# Reading a nanobody interface with bacterial arsenate reductase

The starting design is a nanobody that lays its CDR3 loop across strands and a neighbouring helix of bacterial arsenate reductase, with CDR2 alongside. Every structure and outcome here is predicted, and none is measured.

Target sequence: MNVTLWHNPGCGSSKNALDYLRDKGIEPTIYLYLKEKPDAAVLTQILTQLKAKPSDILRPKEKLGEDLGLYAEGVPEETILAAMAANAKLIQRPVAITDKGAVIARPKTKIDEIL

Starting binder: DVQLVESGGGLVQPGGSLRLSCAASGFTFSDYSMGWFRQAPGKEREFIGAISRSMGSAYYAISERGRFTISRDNSKNTLYLQMNSLRPEDTAVYYCAAGRVGTLAPNIGSFYNYWGQGTLVTVSS

The two are predicted to dock like this:
């Protein structure tokens, strides 16, 4: 079973998703999105797989997000997309991806939907 | 018209090495992520490794355990796979693949737009 995990080793939820996959005997390919810094085209593609809008995958309660005004009412989705492309730490994690689709693994058991 | 042409396959003894090449044309090579996959007879296609369009990001299937190295030369529009310590279970047709700018899942074959026809690697005494 081929799984890609958008992973942040410093994030508890991301580590939990990795452990969840390993407990099922699945070793995912790790995509270190903070190092890779996905651009707007990559983010648009992952949003299609997630069936989500940019605002749906923006991390809540981030100081950078507050400083950029991203949590204000009426912020255009394109503005949020551009901000995440410029600042990968704003992107919600972990993201699990298979041939069946993609999920935000919060909780980690959402991965079962795409296995 | 996009073309990916693998070469360098052949018969090799166990423990031996091979270097596969994939010559690309018909697109801006440096804008694409590239991957290697293989398929043994009667088995599903298996991910080997991928390299992003950005320098220095390579991904490998865990089963390779450092035996294989993927690299690219953007000046020659060529993707490479160096295979060392080859085993009989490495016998397969090896395919290169190219994904549009922004391949988000290196090991997921359905995200690659273009595929070569493959080169056969046989590892046998």

Numbering is sequential along each chain and follows no antibody scheme. In CDR2, binder Arg53 forms a salt bridge with target Asp39, while binder Ser57 and Tyr59 hydrogen-bond to target Glu36.

## Round 1

Q: How does the G102A variant bind compared with the starting design?

A: It is predicted to bind far more weakly. Gly102 in CDR3 only grazes target Val42, yet the alanine variant has no reliable pose. The loop may need glycine's small size or backbone freedom.

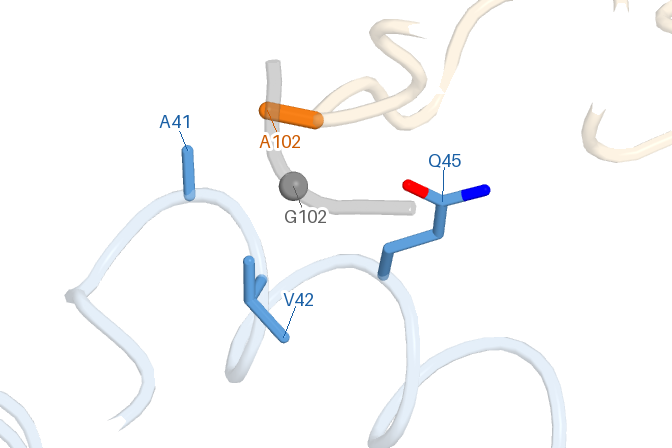
G102A laid onto the earlier pose, with the old side chain gray, the new one orange and target Ala41, Val42 and Gln45 blue. These views use one predicted model apiece and draw its polar contacts as dashes; only those that persist from model to model count as bonds in the text.

## Round 2

Q: A colleague thinks N107L weakens binding. Is that so?

A: Yes, the predicted loss is large. Asn107 in CDR3 hydrogen-bonds to target Thr4, Thr29 and the Val3 backbone. Leucine's side chain cannot form such bonds, which may be why no convincing pose emerges.

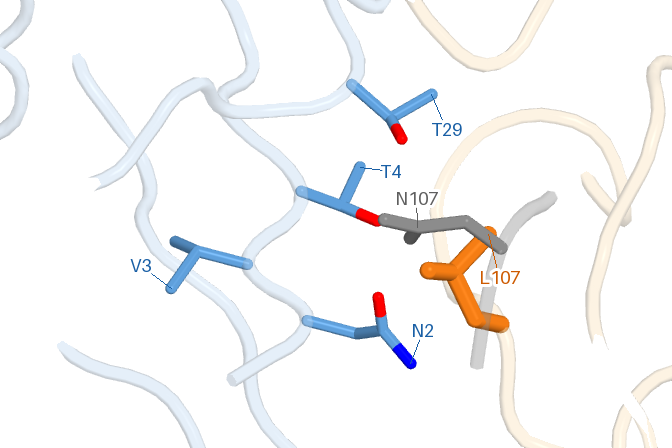
N107L with target Asn2, Val3, Thr4 and Thr29.

## Round 3

Q: Does L104Y improve binding, or is it a liability?

A: It improves predicted binding and becomes the current lead. Leu104 in CDR3 touches target Gln45 and hydrogen-bonds through its backbone to target Trp6. Tyrosine keeps both contacts and also rests against target Trp6, Tyr31, Val42, Ile46 and Ile97. Its ring appears to fill a largely hydrophobic patch between strands and helix.

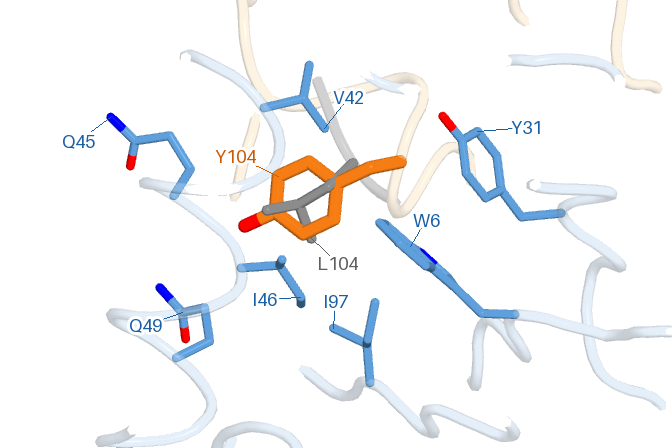
L104Y among target Trp6, Tyr31, Val42, Gln45, Ile46 and Ile97.

## Round 4

Q: Does Y104K+I108S make the binder stickier?

A: No, it is modelled as far less sticky, with no dependable pose. Lysine replaces the ring with a charged chain, while serine shortens a CDR3 side chain that lay against target Asn2, Thr98 and Asp99. Either could be responsible.

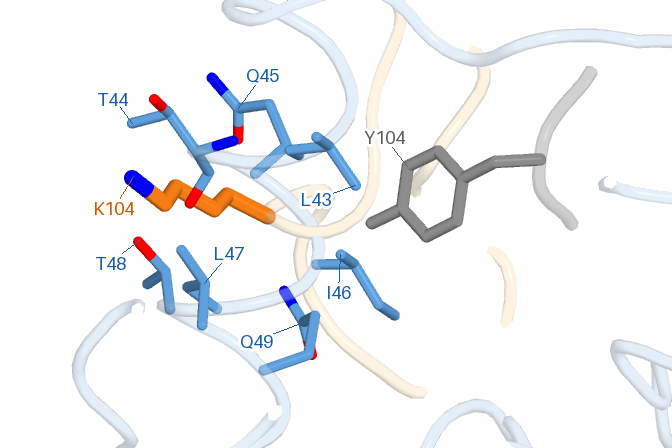
Y104K laid onto the earlier pose, near target Gln45, Ile46 and Gln49.

## Round 5

Q: How does A105N+N107Q compare with the current lead?

A: Predicted binding is far weaker, and the binder cannot be placed reliably. Ala105 in CDR3 sits against target Thr4 and Ile97, where asparagine may not fit. Glutamine keeps the amide of binder Asn107 but may overshoot its partners. The two effects cannot be separated.

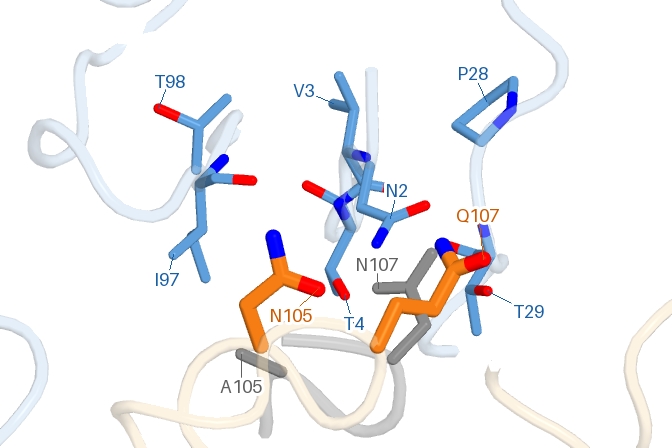
A105N+N107Q laid onto the earlier pose, near target Val3, Thr4, Thr29 and Ile97.

## Round 6

Q: Is my colleague right that Y104F+A105S binds more poorly?

A: Yes, it is predicted to bind more poorly, and in a different pose. Binder Phe104 meets target Thr4, Trp6, Tyr31 and Val42 but loses the backbone bond to Trp6. Binder Ser105 makes no lasting contact, giving up target Thr4 and Ile97. Either mutation might drive the shift.

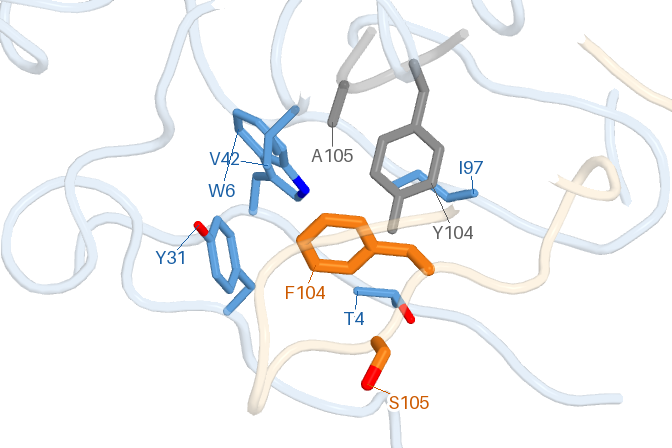
Y104F+A105S with the old binder laid onto the new pose, near target Thr4, Trp6, Tyr31 and Val42.

## Round 7

Q: Is V101G+T103G an improvement or a liability?

A: It is a predicted improvement, and both mutations join the lead. Binder position 101 now only brushes target Gln45, where valine packed, and position 103 still just skims target Tyr31. Further along CDR3, Ile108 gains contact with target Ile97, and Ser110 gains a hydrogen bond to target Asp99. Added flexibility may let the loop settle more closely.

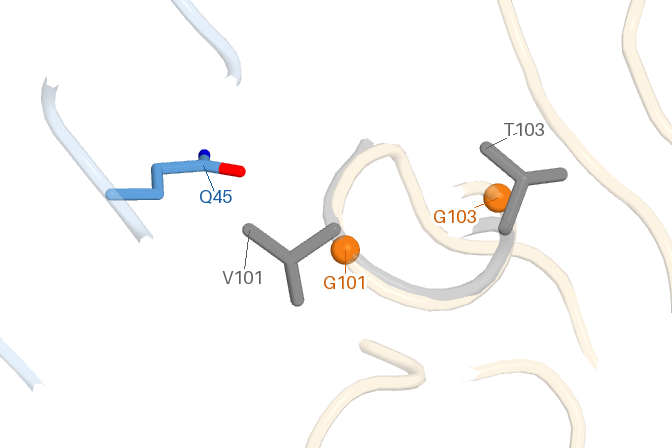
V101G+T103G beside target Gln45.

## Round 8

Q: Does A105I+F111S make the binder stickier?

A: No, it is predicted to be far less sticky and has no trustworthy pose. Isoleucine may crowd target Thr4 and Ile97, while serine removes a CDR3 ring that leaned on target Gln49 and Ile97. Neither is tested alone.

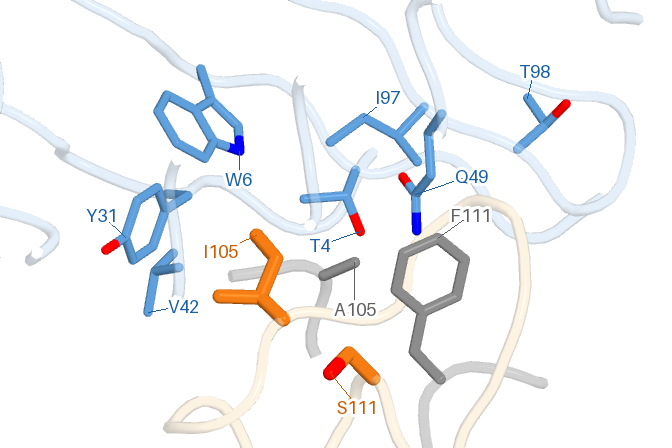
A105I+F111S with target Thr4, Gln49 and Ile97.

## Round 9

Q: How does I108H bind relative to the current lead?

A: It is expected to bind far more weakly. Binder Ile108 nestles against target Asn2, Val3, Ile97, Thr98 and Asp99, whereas histidine yields no clear pose. A flat, polar ring probably substitutes poorly for a branched hydrocarbon here.

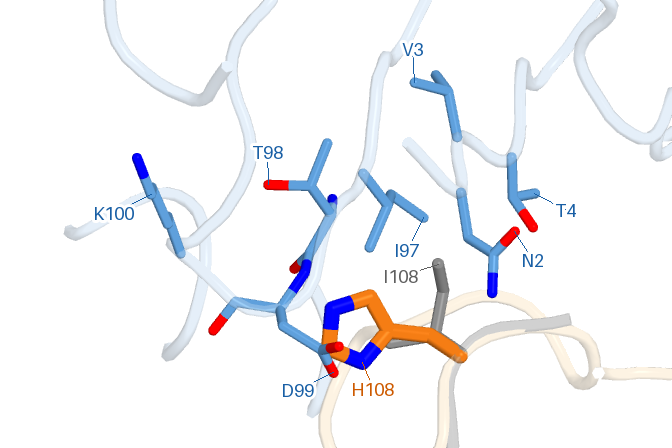
I108H laid onto the earlier pose, near target Asn2, Val3, Ile97, Thr98 and Asp99.

## Round 10

Q: My colleague suspects F111N weakens binding. Do you agree?

A: No, predicted binding is stronger, and the mutation is carried forward. Binder Phe111 lay against target Gln49 and Ile97, whereas asparagine hydrogen-bonds to Gln49. Binder Tyr104 also gains packing and a hydrogen bond with that glutamine, whose amide seems to welcome polar partners.

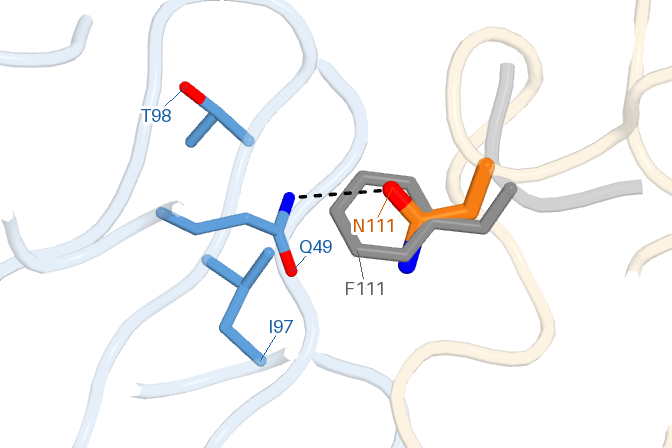
F111N with target Gln49, Ile97 and Thr98.

## Round 11

Q: Does S57G+N107S help binding or hurt it?

A: It hurts predicted binding greatly. Gly57 in CDR2 loses serine's bond to target Glu36. Binder Ser107 still bonds to target Val3, Thr4 and Thr29, but no longer to Asn2, and binder Pro106 leaves target Thr29. This pair alone cannot show which loss matters.

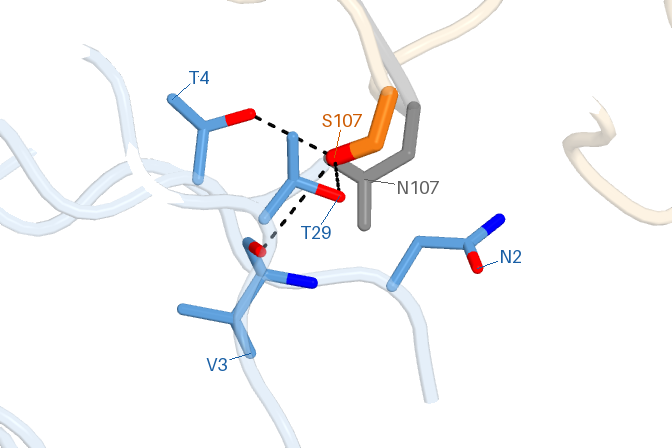
N107S with target Asn2, Val3, Thr4 and Thr29.

## Round 12

Q: Is the binder stickier with Y104A+G109T?

A: No, it is computed to be less sticky. Binder Ala104 retains target Trp6 and Tyr31 but loses Ile97 and the helix. Binder Thr109 adds a backbone bond to target Asp99, which glycine hardly reached. Any benefit from that bond seems too small to replace the ring.

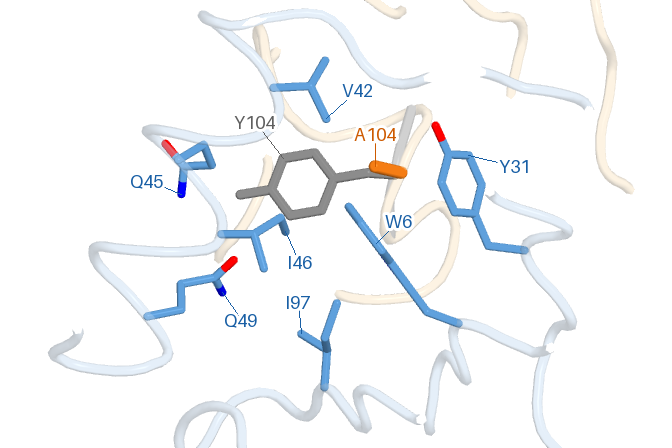
Y104A with target Trp6, Tyr31, Val42, Gln49 and Ile97.

## Round 13

Q: How does Y104F+N107G compare with the current lead?

A: Its modelled binding is far weaker. Lacking the hydroxyl, binder Phe104 loses the bond to target Gln49 and touches only Trp6, Val42 and Gln45. Binder Gly107 makes just a backbone bond to target Thr4. Both mutations may contribute.

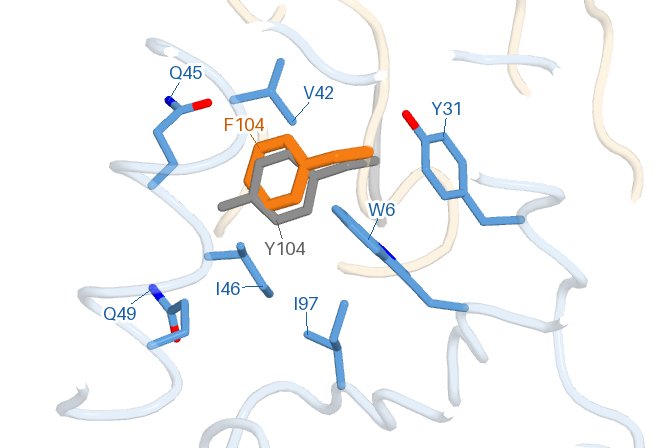
Y104F with target Trp6, Val42, Gln45 and Gln49.

## Round 14

Q: A colleague expects S110A to bind more poorly. Does it?

A: No, predicted binding is comparable, and the lead keeps Ser110. Alanine gives up the side-chain bond to target Asp99 but preserves the backbone bond and packing. Binder Tyr59 also loses touch with target Thr29. The serine hydroxyl appears dispensable.

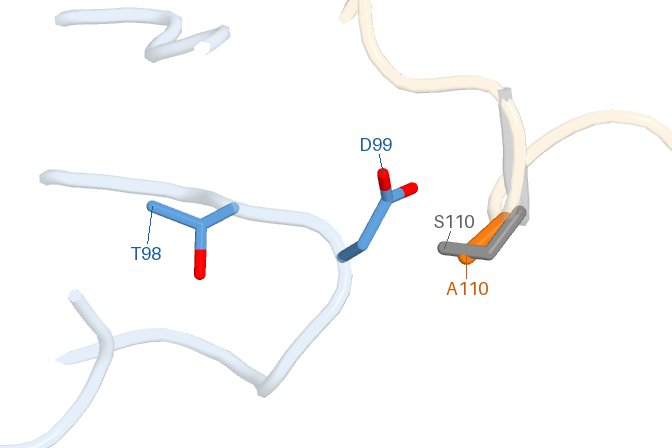
S110A beside target Thr98 and Asp99.

## Round 15

Q: Does N111D improve binding, or is it a liability?

A: It is a large predicted liability. Aspartate still hydrogen-bonds to target Gln49, so the contacts do not explain the drop. Its negative charge may be costly to shield from water.

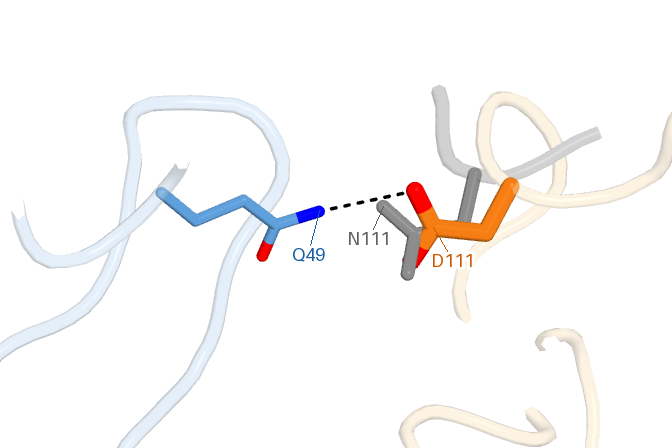
N111D beside target Gln49.

## Round 16

Q: Does N107S+I108S make the binder stickier?

A: No, it is predicted to be far less sticky, without a credible pose. Shortening both neighbours may weaken the bonds around target Thr4 and the packing around target Thr98 together.

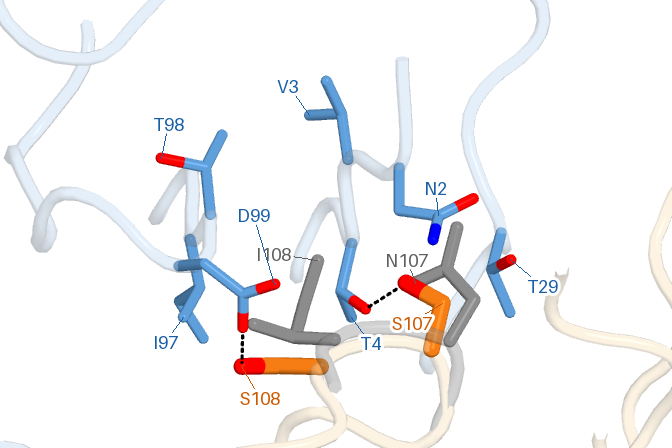
N107S+I108S with target Asn2, Thr4, Thr29, Ile97 and Thr98.

## Round 17

Q: How does N107S alone compare with the current lead?

A: It is predicted to bind far more weakly. Serine keeps the bonds to target Thr4 and Thr29 but loses those to Asn2 and the Val3 backbone, although binder Tyr59 gains contact with target Ile30. Serine is probably too short to support the whole network, and this mutation could by itself account for rounds 11 and 16.

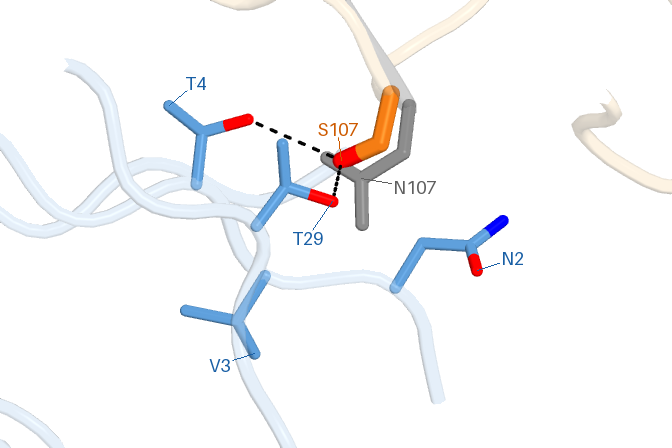
N107S beside target Asn2, Val3, Thr4 and Thr29.

## Round 18

Q: Is it true, as my colleague thinks, that N107G weakens binding?

A: Yes, computed binding falls steeply. Binder Gly107 only grazes target Asn2, Thr4 and Thr29. Binder Tyr104 also loses target Tyr31 and its bond to Gln49, and binder Ile108 loses target Ile97. New packing of binder Tyr59 against target Ile30 and Glu36 does not compensate. The asparagine may therefore help position the whole loop.

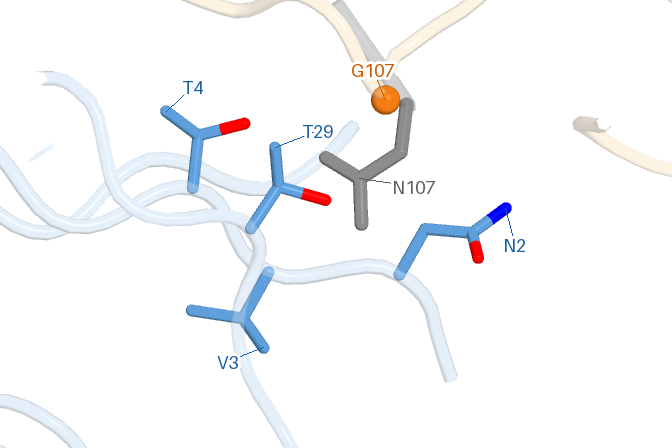
N107G with target Asn2, Val3, Thr4 and Thr29.

## Round 19

Q: Is Y104V+N111M a gain or a liability?

A: It is a large liability in the predictions. Binder Val104 keeps its backbone bond but touches only target Trp6 and Val42, while binder Met111 rests on target Gln49 without bonding to it. Lost packing and lost bonds to Gln49 may both matter.

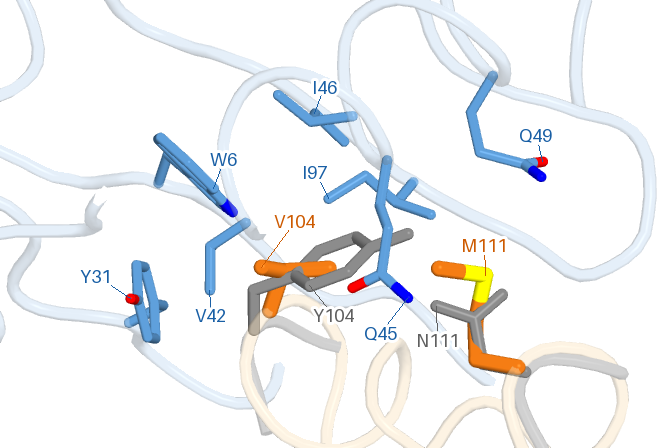
Y104V+N111M with target Trp6, Val42 and Gln49.

## What this target wants from a binder

The best design is the round 10 lead, V101G+T103G+L104Y+F111N. It is predicted to bind far better than the start, with moderate confidence in its interface.

Final binder: DVQLVESGGGLVQPGGSLRLSCAASGFTFSDYSMGWFRQAPGKEREFIGAISRSMGSAYYAISERGRFTISRDNSKNTLYLQMNSLRPEDTAVYYCAAGRGGGYAPNIGSNYNYWGQGTLVTVSS

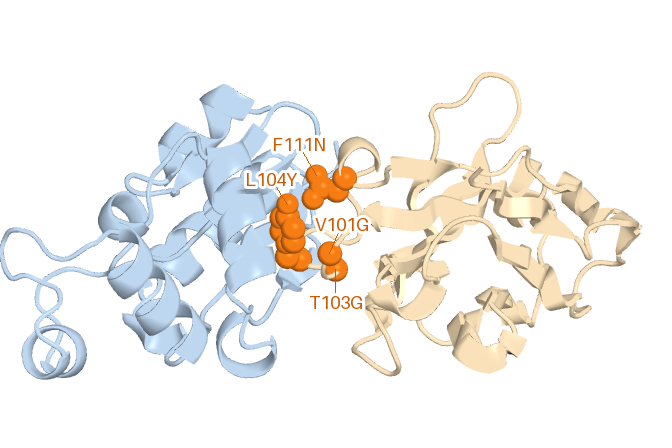
The final complex, with the target pale blue, the binder pale orange and the side chains that differ from the start as orange spheres.

The predictions favor an interface carried by CDR3. Binder Tyr104 spans the hydrophobic patch around target Trp6 and Ile46 while bonding to Gln49. Binder Asn107 offers a short amide to target Val3, Thr4 and Thr29, and binder Ile108 supplies branched, nonpolar packing beside target Ile97. At binder position 111, a neutral amide facing target Gln49 is preferred to either phenylalanine or aspartate.

Around these anchors, the predictions favor small binder residues: glycine at 102, glycines at 101 and 103 (tested only together) and probably alanine at 105 (changed only alongside other mutations). Position 110 accepts serine or alanine. They argue against replacing binder Asn107, enlarging Gly102, giving up the ring at 104, making 108 polar or placing a negative charge at 111.